Antibody variants against a bacterial 4Fe-4S ferredoxin-type domain-containing protein

The antibody Fv covers a surface of helices and loops on its target, a bacterial 4Fe-4S ferredoxin-type domain-containing protein, where aromatic and aliphatic side chains lie among charged ones. All structures and outcomes here come from computation, and none has been measured.

Target sequence: MAHVDENNPKILIDLDKCTGCLNCQLICSFTYNEVFNPDLAKIRIIRTEDDGKAARFDEDCLQCSICADYCVYGALTRVEAP

Starting antibody: VH: QVQLVQSGAEVKKPGSSVKVSCKASGGSISTSATSWVRQAPGQGLEWMGWIYLYYDIENYAQKFQGRVIITADESSNTAYMELNSLKSEDTAVYYCAKERPPPGFPFPLGPYRGLSIWGQGTMVTVSS VL: DIVLTQTPLSLPVSLGDQASISCRSSQSVLYSYGKTYLHWYLQKPGQSPKLLIYKVSNRASGVPDRFSGSGSGTDFTLKISRVEAEDLGVYFCSQTNSTLRITFGAGTKLELK

Computed backbone of the complex, before any changes:
Amino acid sequence: MAHVDENNPKILIDLDKCTGCLNCQLICSFTYNEVFNPDLAKIRIIRTEDDGKAARFDEDCLQCSICADYCVYGALTRVEAP
Amino acid sequence: QVQLVQSGAEVKKPGSSVKVSCKASGGSISTSATSWVRQAPGQGLEWMGWIYLYYDIENYAQKFQGRVIITADESSNTAYMELNSLKSEDTAVYYCAKERPPPGFPFPLGPYRGLSIWGQGTMVTVSS
Amino acid sequence: DIVLTQTPLSLPVSLGDQASISCRSSQSVLYSYGKTYLHWYLQKPGQSPKLLIYKVSNRASGVPDRFSGSGSGTDFTLKISRVEAEDLGVYFCSQTNSTLRITFGAGTKLELK
């Protein structure tokens, strides 16, 4: 079921479509830090029990939405399209 | 090459609002953050906030949260700063400023190399 | 917010002197990814501020090499090897933090004795 995270309500999250490729974390890290290091991203894709996934946004996310632009599987989409 | 030209000086009464414009030429207002910085007479520089129009985000200094509204209009290539509920201590020169535009996509968020492009400043005087 | 404390607030000099201005941050601005966004500006009377040094030690375009910046963590210095008349004015340090908010130091006025 698709949902939003309180720290970035501009992004609709549908984890059933997430492959775990981490492109969202890479582009987020580059946009904030000018480096491709997924550990520095404001969004984290977390493996859970039973081979599941969770997505969380840090409270200091500025909600730029570029993570959705780099999710080719539709797991992250903009709540309001331009 | 990028130039920022601001609107003219204003005299305002306490309790009113002011809206200062900052028009960019030689580059887009949209593809890097536009900061607003003020300086009261004889005082230092005080960052108020910025807008990054491409990402549709703003960031404000805590002191001005709730009183300042920073906007931008891509079609006119202009950023705006509106300060509400003016007090005499808001008398200052107001500057817009940007870092040099990034070389290409994807656009980094913050002004990492400092503010190298400044408008000429707009004097706002608040007096009764 | 990160507070930047500049010392001295006023620095009287003779032309040709070496000058040194300190900027100290309330917490480290050396981030885990190895970046520090600490900058220096000069504001001459009646003018907009001008960027001199960015990211601690990099001179902006057109800035003479008599200006140098150094420091790490919380303690930063701007040095002028031989002060010229055009260098007089107020110097501000500035930083951009990890949430992309900017603060300035209070300024150091470089003036003739």

Numbering is sequential along each chain. At the start, CDR-H2 meets target K10, L62, C64 and I66. CDR-H3 runs over the helical target residues F30, T31 and Y32 and reaches E34, while the light chain touches target Y32, N33, L40, D60 and L62. Each variant is made from and compared with the parent sequence, the best design so far, and only improvements are carried forward.

Here light-chain N97→D keeps predicted binding steady. Neither the amide nor the acid at this CDR-L3 position holds a contact with the target, so the new charge has no evident partner. Nearby, light-chain T99 leaves target D60.

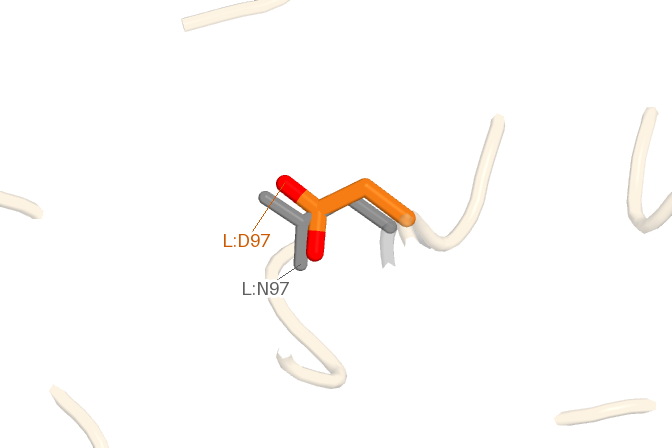
Light-chain N97→D, with the old side chain gray and the new one orange; target residues, blue in close-ups, are too distant to appear. Each close-up shows one of several predicted models, with close polar atoms joined by dashes; the description keeps to bonds found in a majority of the models.

Following heavy-chain P108→S, the target is predicted to be bound about as well as by the parent sequence. The CDR-H3 proline only grazes target T31 and E34, whereas serine rests against E34 and hydrogen-bonds to it. Heavy-chain Y112 loses its hydrogen bond to the target T31 backbone, so one bond may simply offset the other.

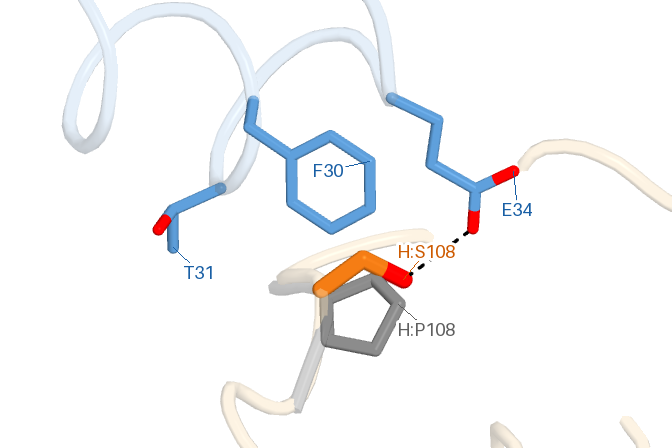
Heavy-chain P108→S with target F30, T31 and E34.

For light-chain Y33→W + T99→G, the model expects binding to hold. The larger ring in CDR-L1 keeps target N33 and L40 and adds V35, while glycine, having no side chain, gives up the CDR-L3 contact with target D60. The two effects may cancel, or both may be small.

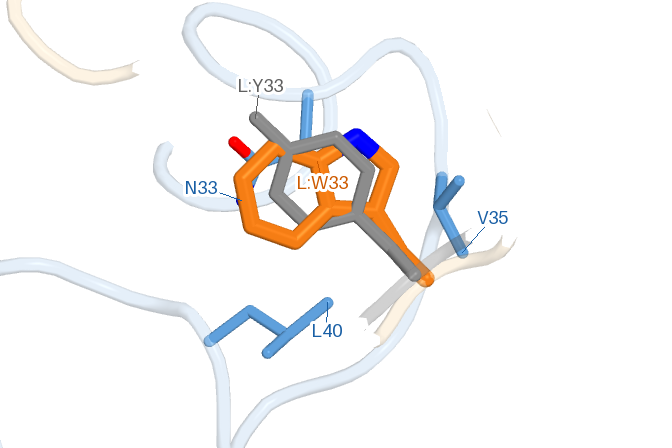
Light-chain Y33→W with target N33, V35 and L40.

The predicted outcome of heavy-chain I57→M is essentially no change in affinity. In CDR-H2, the branched isoleucine lies against target L62 and C64, but the more flexible methionine keeps only C64. Heavy-chain P108 gains contact with target F30 and E34, while heavy-chain W50 leaves target L62, and heavy-chain D56 and Y112 each lose a hydrogen bond.

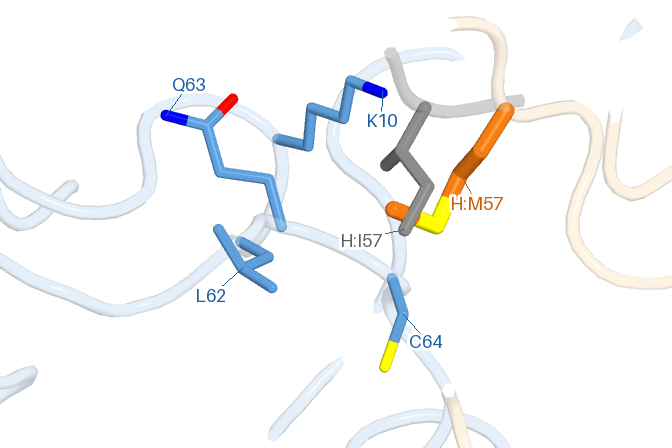
Heavy-chain I57→M with target K10, L62, Q63 and C64.

Variant light-chain L100→W has a computed affinity similar to that of the parent sequence. Tryptophan keeps this CDR-L3 position on target Y32 and L62 and also reaches T31. Heavy-chain F107 settles on target I27, I66 and Y70, while heavy-chain I57, F105 and P106 each lose a contact. The added bulk seems to redistribute packing without improving it.

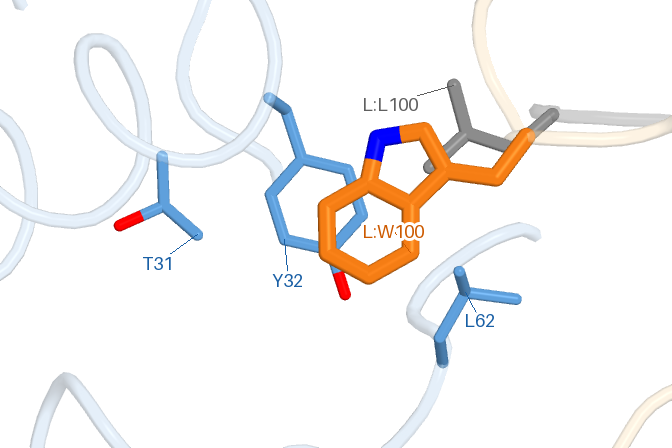
Light-chain L100→W with target T31, Y32 and L62.

Here heavy-chain P106→S leaves modelled binding about level. The CDR-H3 proline sits against target I27 and F30, whereas the polar serine only brushes F30, and heavy-chain F105 comes away from target Y70. These nonpolar contacts therefore appear dispensable.

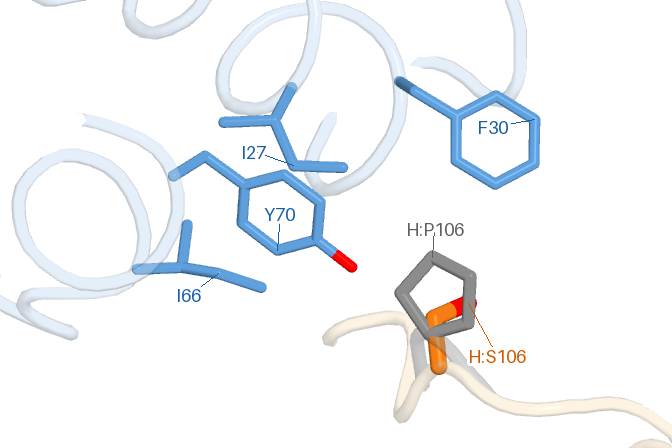
Heavy-chain P106→S with target I27, F30, I66 and Y70.

Following heavy-chain I57→V, the target is expected to be held about as well as by the parent sequence. Valine is one carbon smaller but similarly branched, and it keeps both target L62 and C64. Light-chain Y37 gains a hydrogen bond to the target N33 backbone without evident benefit. The starting antibody remains the parent sequence.

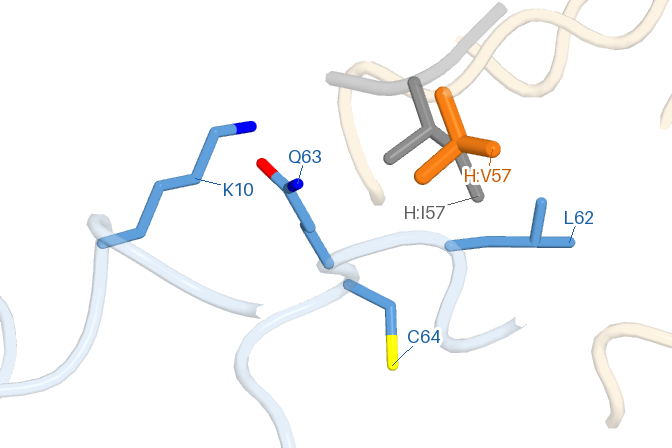
Heavy-chain I57→V with target K10, L62, Q63 and C64.

For heavy-chain I57→V + light-chain L100→F, the model expects binding to rise. Valine still meets target L62 and C64, and phenylalanine meets target Y32 and L62 as leucine does, while heavy-chain W50 slips off L62. No new partner explains the gain, though a flat ring may fit better against the target's tyrosine and leucine. Since valine alone is neutral, the gain probably comes from phenylalanine or from the pairing. Both replacements enter the parent sequence.

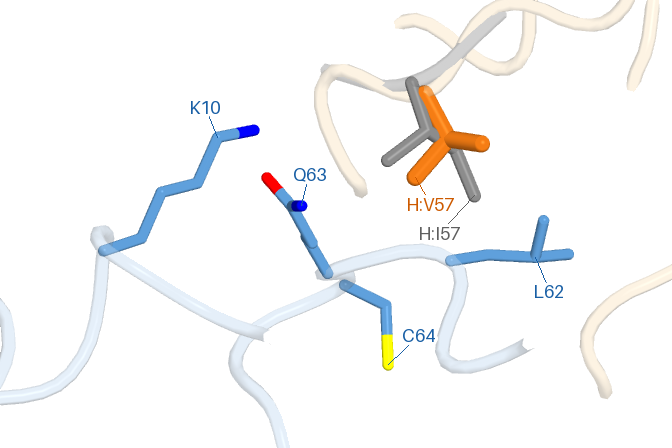
Heavy-chain I57→V in the paired variant, with target K10, L62, Q63 and C64.

For heavy-chain P108→V, the prediction is no real change in affinity. Where proline skims target T31, valine rests on target F30 and E34, and light-chain Y33 picks up target V35. Extra packing here is apparently not enough, and proline stays.

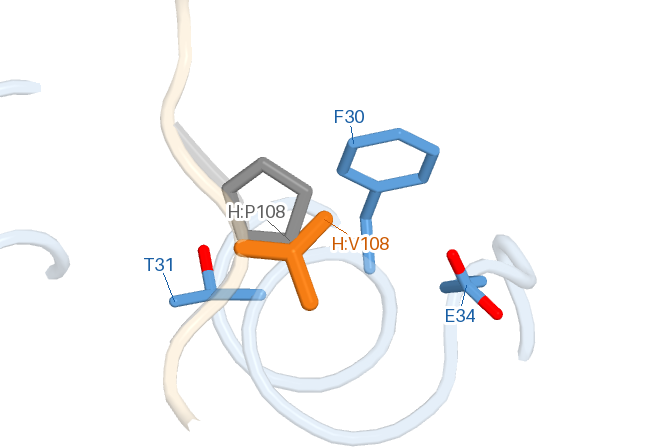
Heavy-chain P108→V with target F30, T31 and E34.

Variant heavy-chain N59→V has a higher predicted affinity than the parent sequence. The CDR-H2 asparagine hardly reaches target L62, whereas valine lies against it, and a nonpolar side chain plausibly suits that leucine better than an amide does. Indirect changes may also count, as light-chain Y37 gains a hydrogen bond to target E34 and light-chain T99 leaves target D60. The valine is kept.

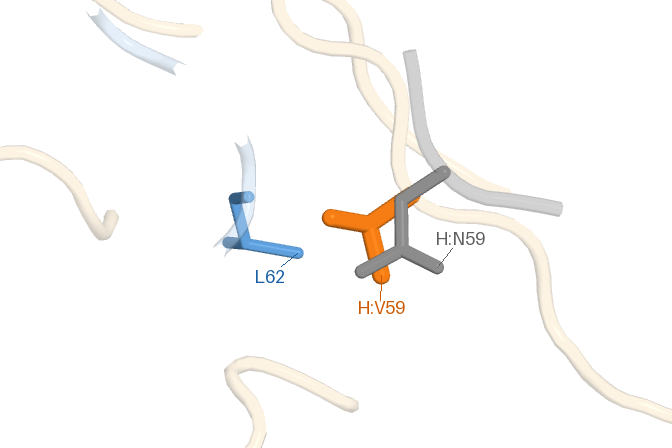
Heavy-chain N59→V with target L62.

Here heavy-chain G104→E + P108→S raises predicted binding. Glycine makes no lasting contact, and the glutamate only brushes target F30. Serine turns proline's faint touch on target E34 into packing and a hydrogen bond. Other CDR-H3 contacts shift: heavy-chain F105 takes up target F30 and E34, heavy-chain P106 leaves target I27 and F30, and heavy-chain L109 leaves target L62. Serine alone is neutral in the starting antibody, so the gain may depend on the glutamate or on the replacements already adopted. Both are carried forward.

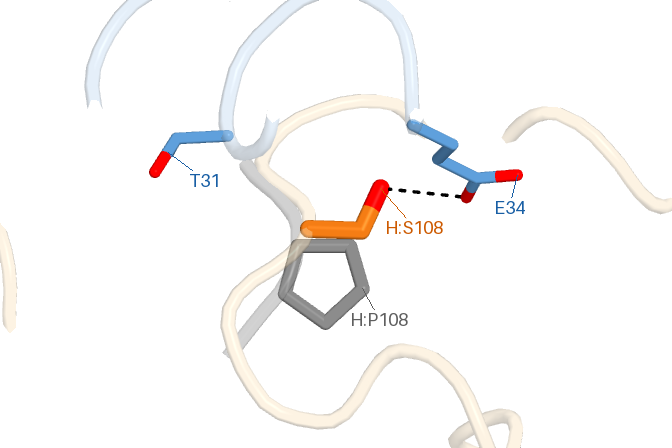
Heavy-chain P108→S with target T31 and E34.

Following heavy-chain S108→K, the target is predicted to be bound less well than by the parent sequence. Lysine stays against target E34 and exchanges serine's hydrogen bond for a salt bridge. However, heavy-chain Y112 loses its hydrogen bond to the target Y32 backbone, and light-chain Y33 loses one to target N33. The long side chain may disturb its surroundings by more than the charge pair repays. Serine stays.

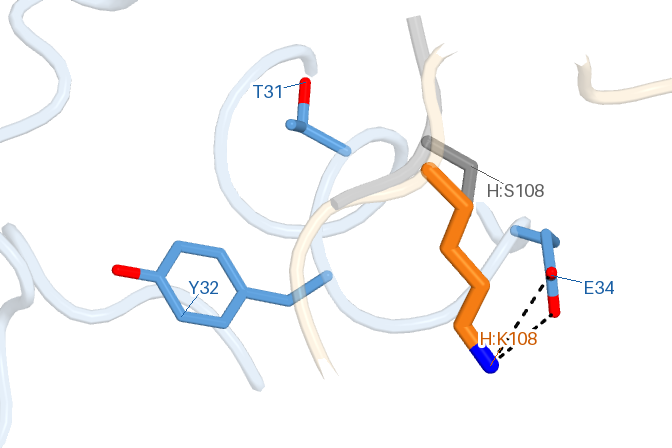
Heavy-chain S108→K with target T31, Y32 and E34.

For heavy-chain Y55→F + L109→R, the model expects binding to fall sharply. In the parent sequence, the CDR-H2 tyrosine covers target T31, C64 and I66, and the CDR-H3 leucine lies on target T31 and Y32, with a backbone-to-backbone hydrogen bond to T31. The variant cannot be placed reliably on the target, so its contacts are unknown. Burying a charge in the leucine's place could be costly, but the loss of the tyrosine hydroxyl may also matter. Neither is kept.

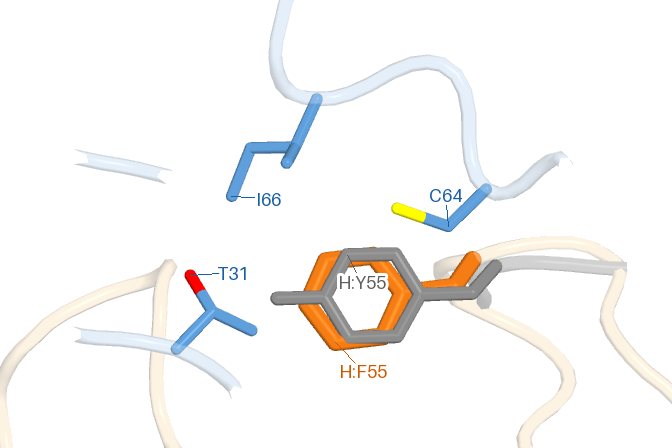
Heavy-chain Y55→F with target T31, C64 and I66.

The predicted outcome of heavy-chain W50→F + Y55→Q is a large loss of affinity. Tryptophan's slight contact with target L62 disappears. Glutamine hydrogen-bonds to the backbone of target S65 and I66 and still touches I66, but gives up tyrosine's packing on T31 and C64. Target E34 also changes partners, from heavy-chain F105 and S108 to light-chain K35, Y37 and K55. The new polar contacts seem a poor substitute for aromatic packing, although the two replacements cannot be judged separately. Both are dropped.

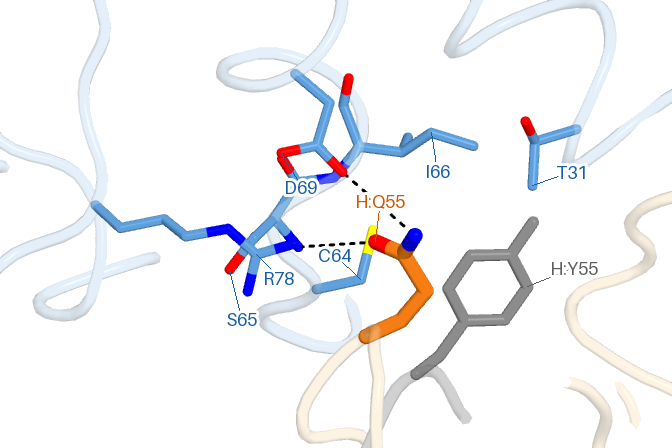
Heavy-chain Y55→Q with target T31, C64, S65, I66, D69 and R78.

Variant heavy-chain F105→Y + light-chain F100→I is similar to the parent sequence in computed affinity. Tyrosine preserves the ring contacts with target F30 and E34, while isoleucine keeps target Y32 and loses L62. A ring at light-chain position 100 thus seems not to be essential, at least in this pairing. Both phenylalanines remain.

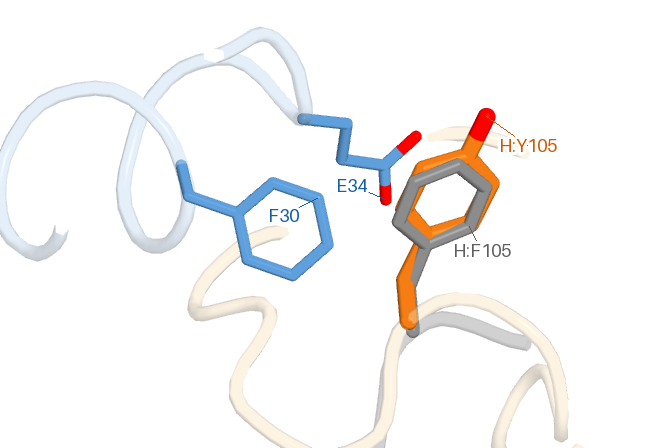
Heavy-chain F105→Y with target F30 and E34.

Here heavy-chain D56→Y + light-chain T99→L keeps expected binding steady. Tyrosine loses aspartate's salt bridge to target K10 but retains the backbone hydrogen bond, and leucine rests on target D60, which threonine only grazes. Either the salt bridge contributes little or the new packing compensates. The parent sequence is unchanged.

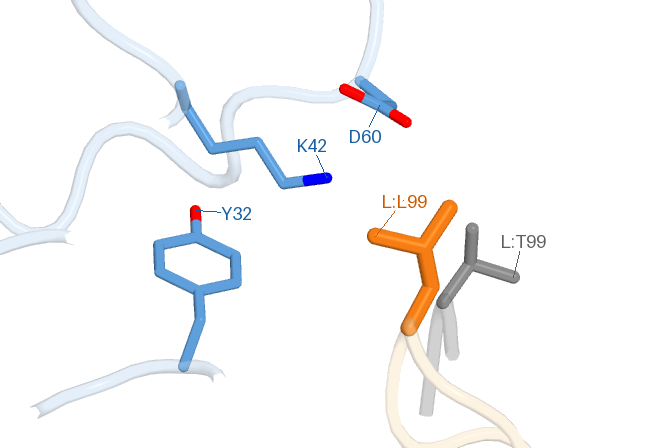
Light-chain T99→L with target Y32, K42 and D60.

Following light-chain T96→G, the target is predicted to be bound better than by the parent sequence. Neither residue at this CDR-L3 position holds a target contact, so the effect is presumably indirect, with glycine giving the loops room or flexibility. Heavy-chain L109 gains target L62 and C64, and light-chain Y31 hydrogen-bonds to the target Y32 backbone. Heavy-chain Y112 gives up its bond to that backbone and its contact with target E34, and heavy-chain V59 leaves target L62. The glycine is kept.

This variant is the best overall, combining heavy-chain I57→V + N59→V + G104→E + P108→S with light-chain T96→G + L100→F. It is predicted to bind far better than the starting antibody, with moderate confidence in the modelled interface.

Final antibody: VH: QVQLVQSGAEVKKPGSSVKVSCKASGGSISTSATSWVRQAPGQGLEWMGWIYLYYDVEVYAQKFQGRVIITADESSNTAYMELNSLKSEDTAVYYCAKERPPPEFPFSLGPYRGLSIWGQGTMVTVSS VL: DIVLTQTPLSLPVSLGDQASISCRSSQSVLYSYGKTYLHWYLQKPGQSPKLLIYKVSNRASGVPDRFSGSGSGTDFTLKISRVEAEDLGVYFCSQGNSTFRITFGAGTKLELK

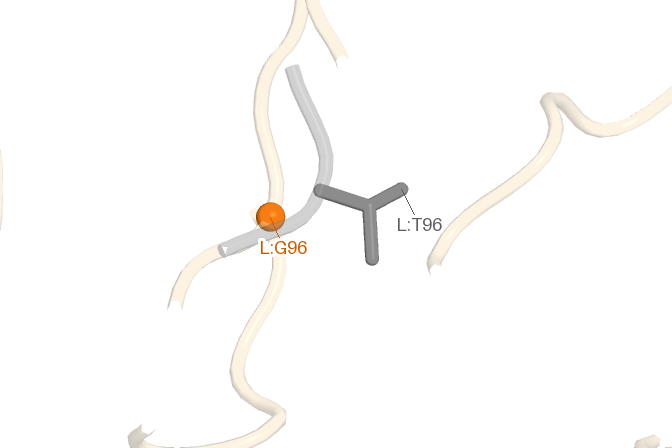
Light-chain T96→G, with no target residue near enough to be drawn.



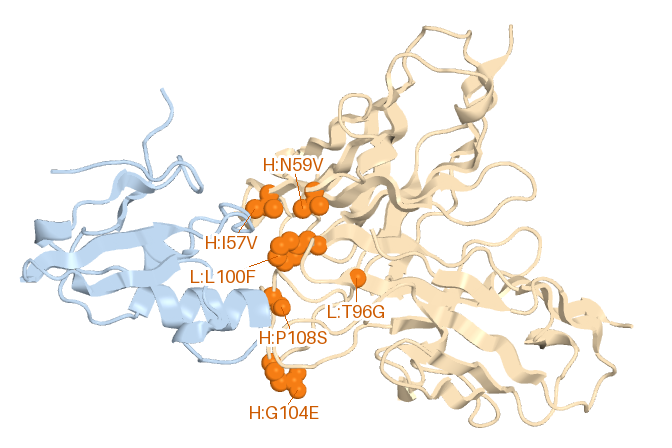
The final complex, with the target pale blue, the antibody pale orange and side chains that differ from the start as orange spheres.

The predictions favor a binder that covers target T31, Y32, L62, C64 and I66 with aromatic and aliphatic side chains. That means retaining heavy-chain W50, Y55 and L109, including the backbone hydrogen bond from L109 to target T31, although these residues are only ever replaced in pairs. Small branched side chains suit heavy-chain positions 57 and 59, even though the latter's contact does not persist. Light-chain position 100 takes a hydrophobic side chain, phenylalanine in the best design, and glycine at light-chain position 96 appears to help from outside the contact surface.

Around target E34, the predictions favor an aromatic ring at heavy-chain position 105 and a small hydrogen-bonding serine at 108, adopted together with heavy-chain E104, alongside the salt bridge from heavy-chain R113. Heavy-chain D56 and light-chain Y31 and S32 add polar contacts with target K10, Y32 and N33, respectively. The changes to avoid are lysine at heavy-chain position 108 and the heavy-chain pairs Y55→F + L109→R and W50→F + Y55→Q, which bring charged or polar side chains into the packed region. On this surface, an added contact or salt bridge often fails to improve predicted binding, so each is best weighed against what the neighbouring residues lose.